# A minibinder against a Streptomyces pentapeptide repeat protein

The starting design lays its first strand along a strand of the target, a pentapeptide repeat-containing protein from Streptomyces, with its second helix resting alongside. Every structure and binding outcome here comes from computer prediction, not measurement.

Target: MLSESGHAVAGVRAKGPVIFSRCSLREATFTGTDLGGGLFADCDLRLTEFGAGGYRDLDLRGNDLSQVRGVGALQRVIVDRSQTLQLAEALAAELELTYGEDPDSA

Starting binder: SEKFNPAYNFGGKVGHLNIAVSKDDLDDVLKRLEELRGRFKMDVEVEGDGNIYFIDIRASKEGVAFIRRQIRENPEEFFSNDAFAYEEEEEEEQ

Here is the predicted structure of the unmutated complex.
């Protein structure tokens, strides 16, 4: 059960690829979805979670990926090289890393 | 010899594409798709929950490929201009 008011997008069975344009997907969850071959264009992906699903050839270029969740699920997606740093930031936040050179965050 | 052009000769012929848009963009996208009916036959169905609307497009594989390319390369032209188009016009008007 993934349909919640305004947040769940998972479970939509689309025939063919899905293109999301200018969608507010903040805090949305994708699980059980095949997004392969699709595209996110100008979407708000802050705290968007990518769960188990198909993502082959999903085009994420042009979006801010620094706050997505589920980075490990995004296998074989298409990104700009600059977005690699964004994905690293997202993964670091998801893992709640402690940085050794900043011992006092309080 | 026969002219083989992948853009024009698809066996099977039918492609599927889905566009998810916000409530605010729905009418503009549907109007853009209606303009494209003069170039490509397509069936369009809309389903939504008041927040996100899914536009299910069935057309020839060539028509689907054209729509995908327009969205990927020229999103502002396809989805109607937004606030960013105003910045472009303000910068150069000569």

Binder N18 and A20 pair backbone to backbone with target P17, I19 and S21, while binder D25 forms a salt bridge with target R22. Each round alters the template, meaning the best design so far. Residues belong to the binder unless marked as the target's.

## The paired strand and its neighbours

Problem 1. N18 packs against target A14 and V18 and hydrogen-bonds to the backbone of target K15, G16 and P17. I71 touches target I19, F79 touches target S21, and E47 has no steady contact. Does N18→L + E47→A + I71→V + F79→A improve predicted affinity?

Solution. No, it drops sharply, and no reliable pose emerges. Leucine cannot make side-chain hydrogen bonds, which may contribute.

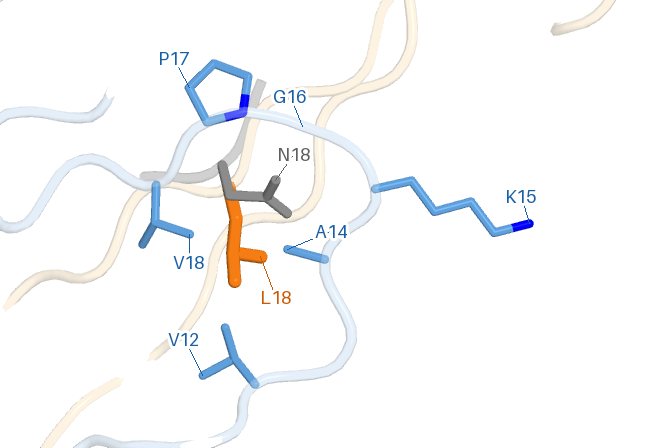
N18→L near target A14, K15 and V18, with the old side chain gray, the new one orange and target residues blue. In every panel, a dashed line is a polar contact in that particular model; the text goes by what most predictions agree on, which may be fewer bonds.

Problem 2. H16 rests on target K15, I19 grazes target I19, and F79 touches target S21. Is H16→W + I19→A + F79→Q predicted to bind more strongly?

Solution. No, far more weakly, with no dependable pose. Shrinking I19 may leave the strand poorly supported.

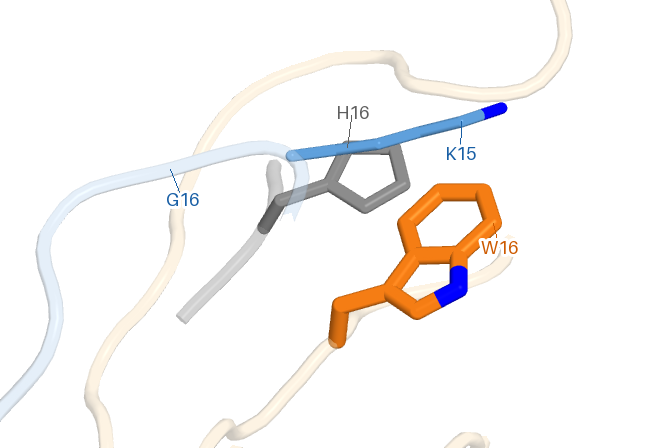
H16→W beside target K15 and G16.

Problem 3. H16 and N18 meet the loop around target K15, while V21 brushes target S21 and C23. Should H16→E + N18→E + V21→A bind more tightly or more loosely?

Solution. Much more loosely, the prediction says, leaving placement uncertain. Glutamate might complement the target lysine, but may be too long at position 18.

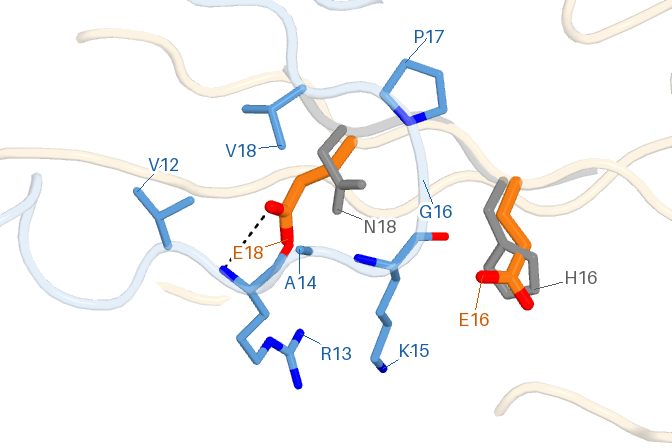
N18→E and H16→E near target R13, K15 and V18.

Problem 4. A20 packs against target F20, D25 pairs with target R22, and E47 makes no lasting contact. Does A20→L + D25→E + E47→K raise computed affinity?

Solution. No, it falls steeply. L20 keeps the backbone pairing, but E25 loses the salt bridge and F54 leaves target V18 and F20. The larger leucine may crowd F54 out.

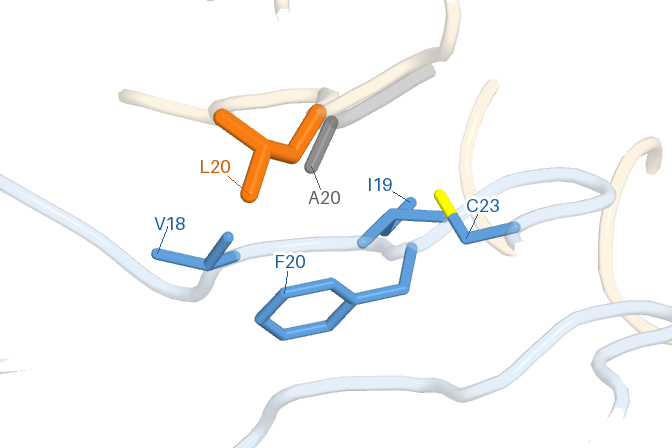
A20→L near target F20 and C23.

## The second helix and third strand

Problem 5. L17 and I71 touch target I19, F54 covers target V12, V18 and F20, and R68 hydrogen-bonds to the backbone of target G37. Is L17→R + F54→Y + R68→Y + I71→F expected to bind more strongly?

Solution. No, it appears weaker. Y68 and F71 both pack against target I19, but R17 leaves it, Y54 keeps only target V12, and the bond to target G37 disappears. The added aromatic packing apparently cannot repay these losses.

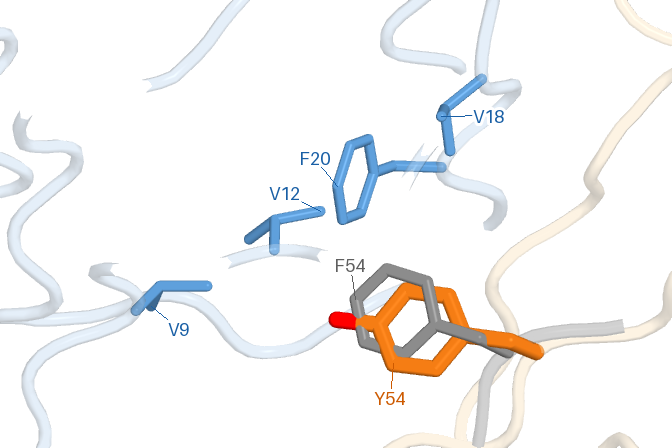
F54→Y near target V12, V18 and F20.

Problem 6. N18 bonds to the loop around target K15, F54 covers target V12, V18 and F20, R68 bonds to target G37, and I71 touches target I19. Should N18→D + F54→V + R68→K + I71→W bind more tightly or more loosely?

Solution. More tightly in the prediction, so this becomes the template. W71 spans target I19, S21 and L39, and K68 keeps the bond to target G37. D18 retains strand pairing but loses the other loop bonds, and V54 has no steady contact. The broad tryptophan ring plausibly outweighs those losses, though it is not tested alone.

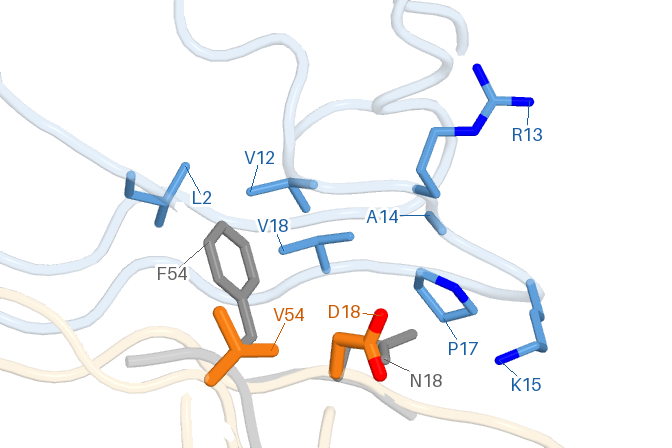
N18→D and F54→V near target V12, K15 and V18.

Problem 7. D18 pairs with the target strand, K68 bonds to target G37, W71 covers target I19, S21 and L39, and A85 has no steady contact. Does D18→N + K68→R + W71→V + A85→V improve modelled affinity?

Solution. No, it drops greatly. N18 regains backbone bonds to target K15 and P17, but V71 reaches only target I19. This supports the inference that bulk at position 71 matters more than those bonds.

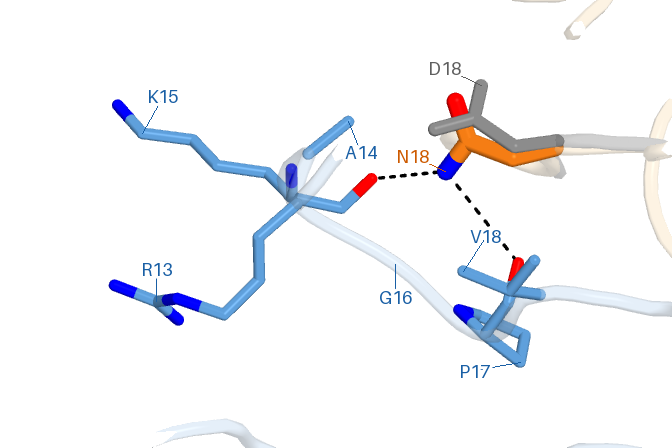
D18→N near target A14, K15 and P17.

## Both ends of the strand pairing

Problem 8. L17 lies on target P17 and I19, I52 on target L2 and C23, and F79 on target R22. Is L17→Y + I52→V + F79→I predicted to bind more strongly?

Solution. No, much more weakly, and the pose is unreliable. Tyrosine may fit poorly where leucine sat, though the other substitutions could also be responsible.

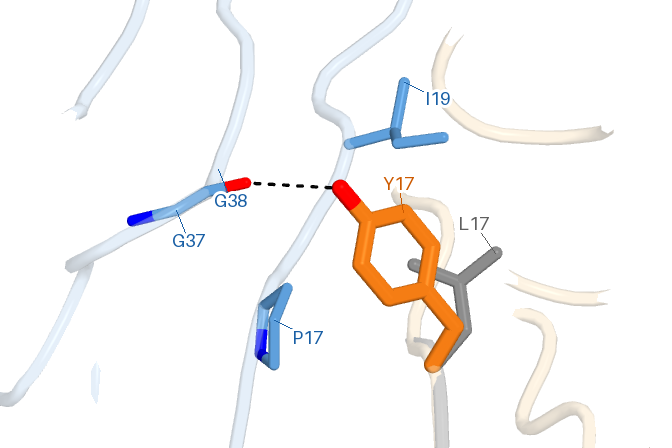
L17→Y near target P17, I19 and G37.

Problem 9. A20 touches target F20, K68 bonds to target G37, R72 sits near the like-charged target R61, and F79 rests on target R22. Should A20→D + K68→R + R72→I + F79→Y bind more tightly or more loosely?

Solution. More loosely, according to the model. R68 adds a backbone bond to target G38, I72 packs against target L39, and Y79 hydrogen-bonds to target S21, while I52 leaves target C23. Placing charged D20 against the nonpolar target F20 may cancel the gains.

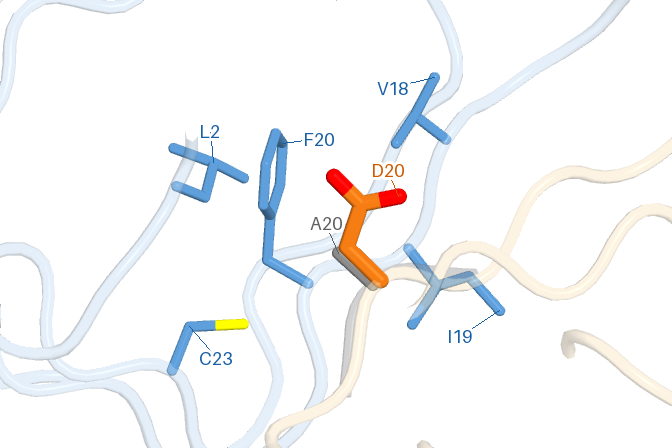
A20→D near target F20 and C23.

Problem 10. S22 skims target S21 and R22, R72 lies near target R61, and F79 packs against target R22. Does S22→Y + R72→A + F79→S improve predicted affinity?

Solution. No, it falls a long way. Y22 hydrogen-bonds to target E4 and S24 and packs against target C23, but S79 loses contact and I52 leaves target C23. Losing the ring at position 79 may be costly.

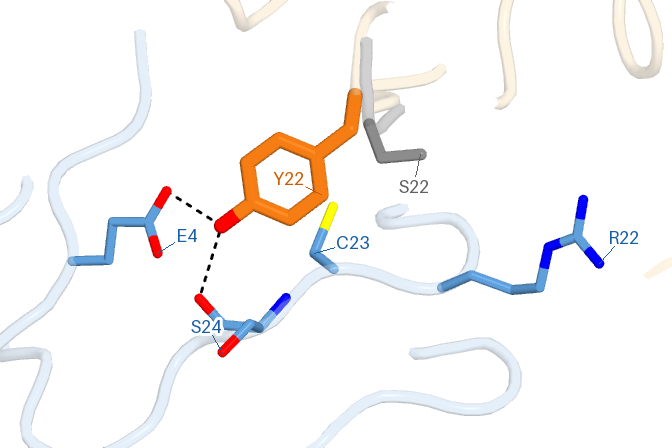
S22→Y near target E4, C23 and S24.

Problem 11. L17 packs against target P17 and I19, V21 grazes target S21 and C23, and D49 brushes target M1. Is L17→G + V21→A + D49→E expected to bind more strongly?

Solution. No, it appears far weaker, with no trustworthy pose. Glycine and alanine remove nonpolar bulk and favor strands less, probably loosening this one.

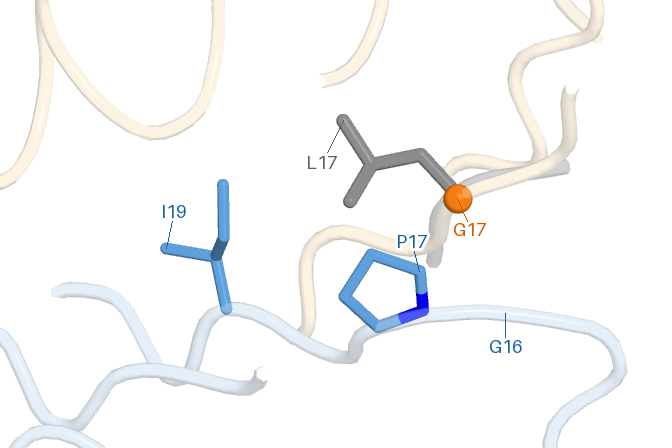
L17→G near target P17 and I19.

Problem 12. L17 sits on target P17 and I19, D25 pairs with target R22, and D49 just reaches target M1. Should L17→F + D25→N + D49→N bind more tightly or more loosely?

Solution. Far more loosely in the prediction, which settles on no clear pose. Phenylalanine is nonpolar, but leucine's shape may matter here. Neutral N25 also cannot form a salt bridge.

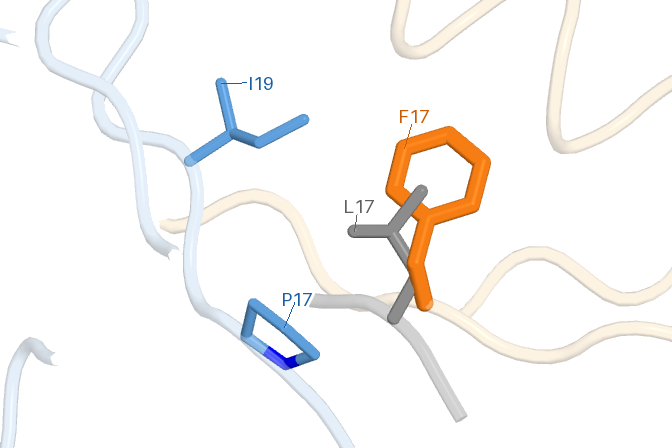
L17→F beside target P17 and I19.

Problem 13. D18 touches target V18, D25 and F79 meet target R22, and D49 grazes target M1. Does D18→L + D25→I + D49→N + F79→L raise computed affinity?

Solution. No, it drops heavily, without a credible pose. As in round 1, leucine at position 18 accompanies loss of the ring at 79, so their effects cannot be separated.

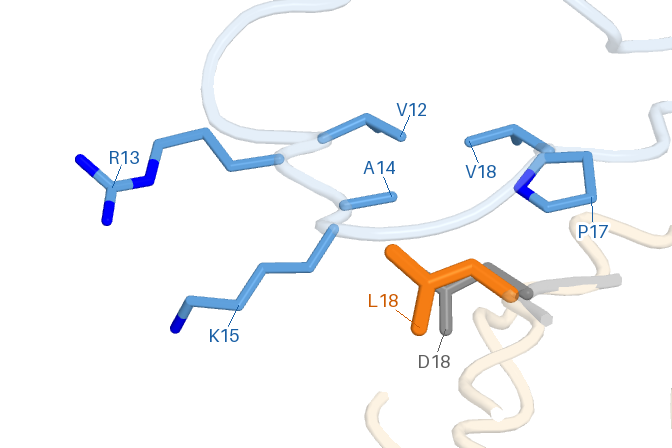
D18→L near target A14, K15 and V18.

Problem 14. D18 pairs with target P17 and I19, S22 skims target S21 and R22, and N51 has no steady contact. Is D18→S + S22→M + N51→D predicted to bind more strongly?

Solution. Yes, it appears stronger and becomes the template. S18 preserves the pairing, M22 packs against target C23 and S24, and D51 makes no lasting contact. Flexible methionine may help by extending the interface at the strand's end.

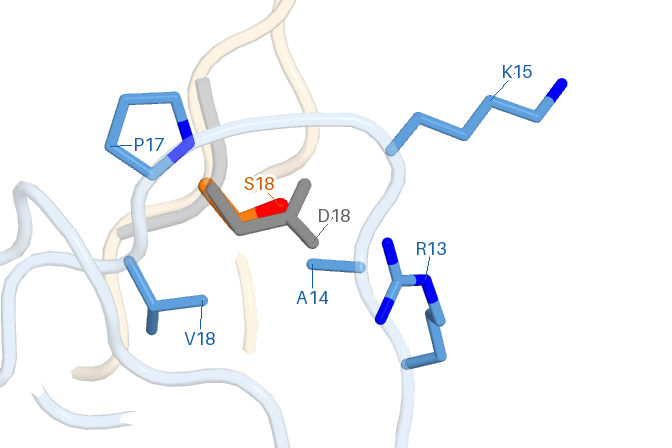
D18→S near target K15, P17 and V18.

## The strand's centre and flanks

Problem 15. A20 pairs with target I19 and S21 and touches target F20. I52 brushes target S24 and L25, and R72 brushes target L39, D59 and R61. Should A20→D + I52→M + R72→M bind more tightly or more loosely?

Solution. Much more loosely, as modelled. The binder shifts, D20 loses its pairing, and M22 leaves target S24. Together with round 9, this suggests that aspartate suits position 20 poorly.

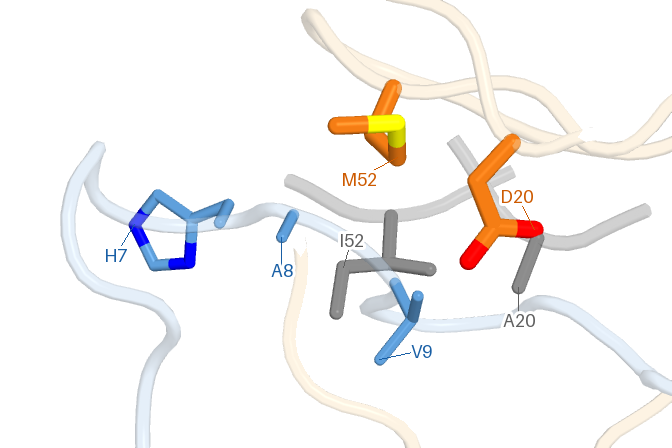
A20→D and I52→M near target H7, A8 and V9, with the old binder laid onto the new pose.

Problem 16. I19 packs against target I19, D25 pairs with target R22, and V54 has no steady contact. Does I19→V + D25→T + V54→M improve predicted affinity?

Solution. No, it holds about steady, and the template stays. V19 keeps its packing, M54 reaches target V18, and T25 loses the salt bridge. Either that bridge contributes little or the new packing offsets it.

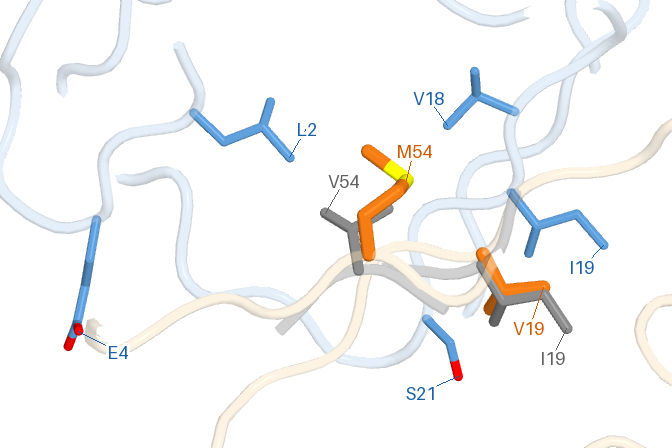
I19→V and V54→M near target L2, V18 and I19.

Problem 17. H16 rests on target K15, while E34 and F78 have no steady contact. Is H16→Y + E34→K + F78→L expected to bind more strongly?

Solution. Yes, it appears stronger and is carried forward. Y16 still packs against target K15, and neither K34 nor L78 gains a steady contact. Tyrosine's ring can suit a lysine neighbour, but the contacts do not explain the gain.

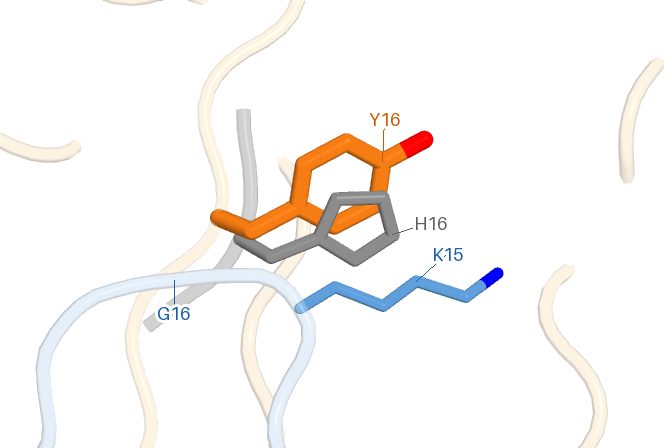
H16→Y beside target K15 and G16.

## The whole interface

The best design combines rounds 6, 14 and 17. It is predicted to bind far better than the start, with a confidently modelled interface.

Final binder: SEKFNPAYNFGGKVGYLSIAVMKDDLDDVLKRLKELRGRFKMDVEVEGDGDIYVIDIRASKEGVAFIKRQWRENPEELFSNDAFAYEEEEEEEQ

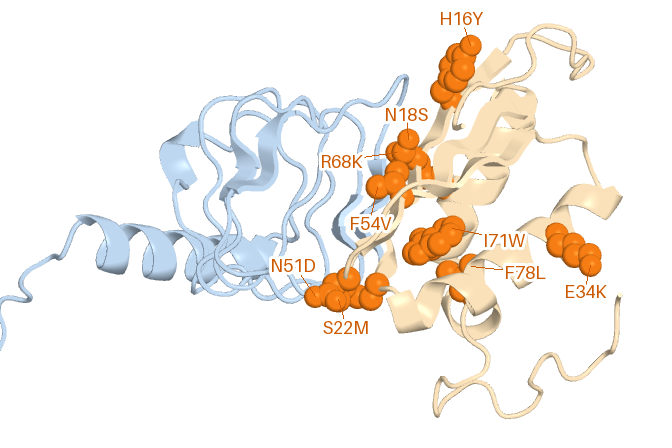
The final complex, with the target pale blue, the binder pale orange and side chains that differ from the start as orange spheres.

Because substitutions come in groups, preferences at single positions remain inferences. The predictions favor a strand paired through positions 18 and 20 with target P17, I19 and S21. Position 18 suits a short polar residue, and position 20 suits small, nonpolar alanine. Around them, the predictions favor tyrosine at 16, leucine at 17, isoleucine or valine at 19, and methionine at 22.

On the second helix, they favor tryptophan at 71, covering target I19, S21 and L39, and a long basic residue at 68, bonding to the backbone of target G37. In the final model, R72 forms a salt bridge with target D59, while F79 packs against target R22 and both D25 and D82 form salt bridges with it. D25 appears replaceable.

The predictions argue against leucine or glutamate at 18, bulk or negative charge at 20, a small residue at 71, and replacing L17 or F79.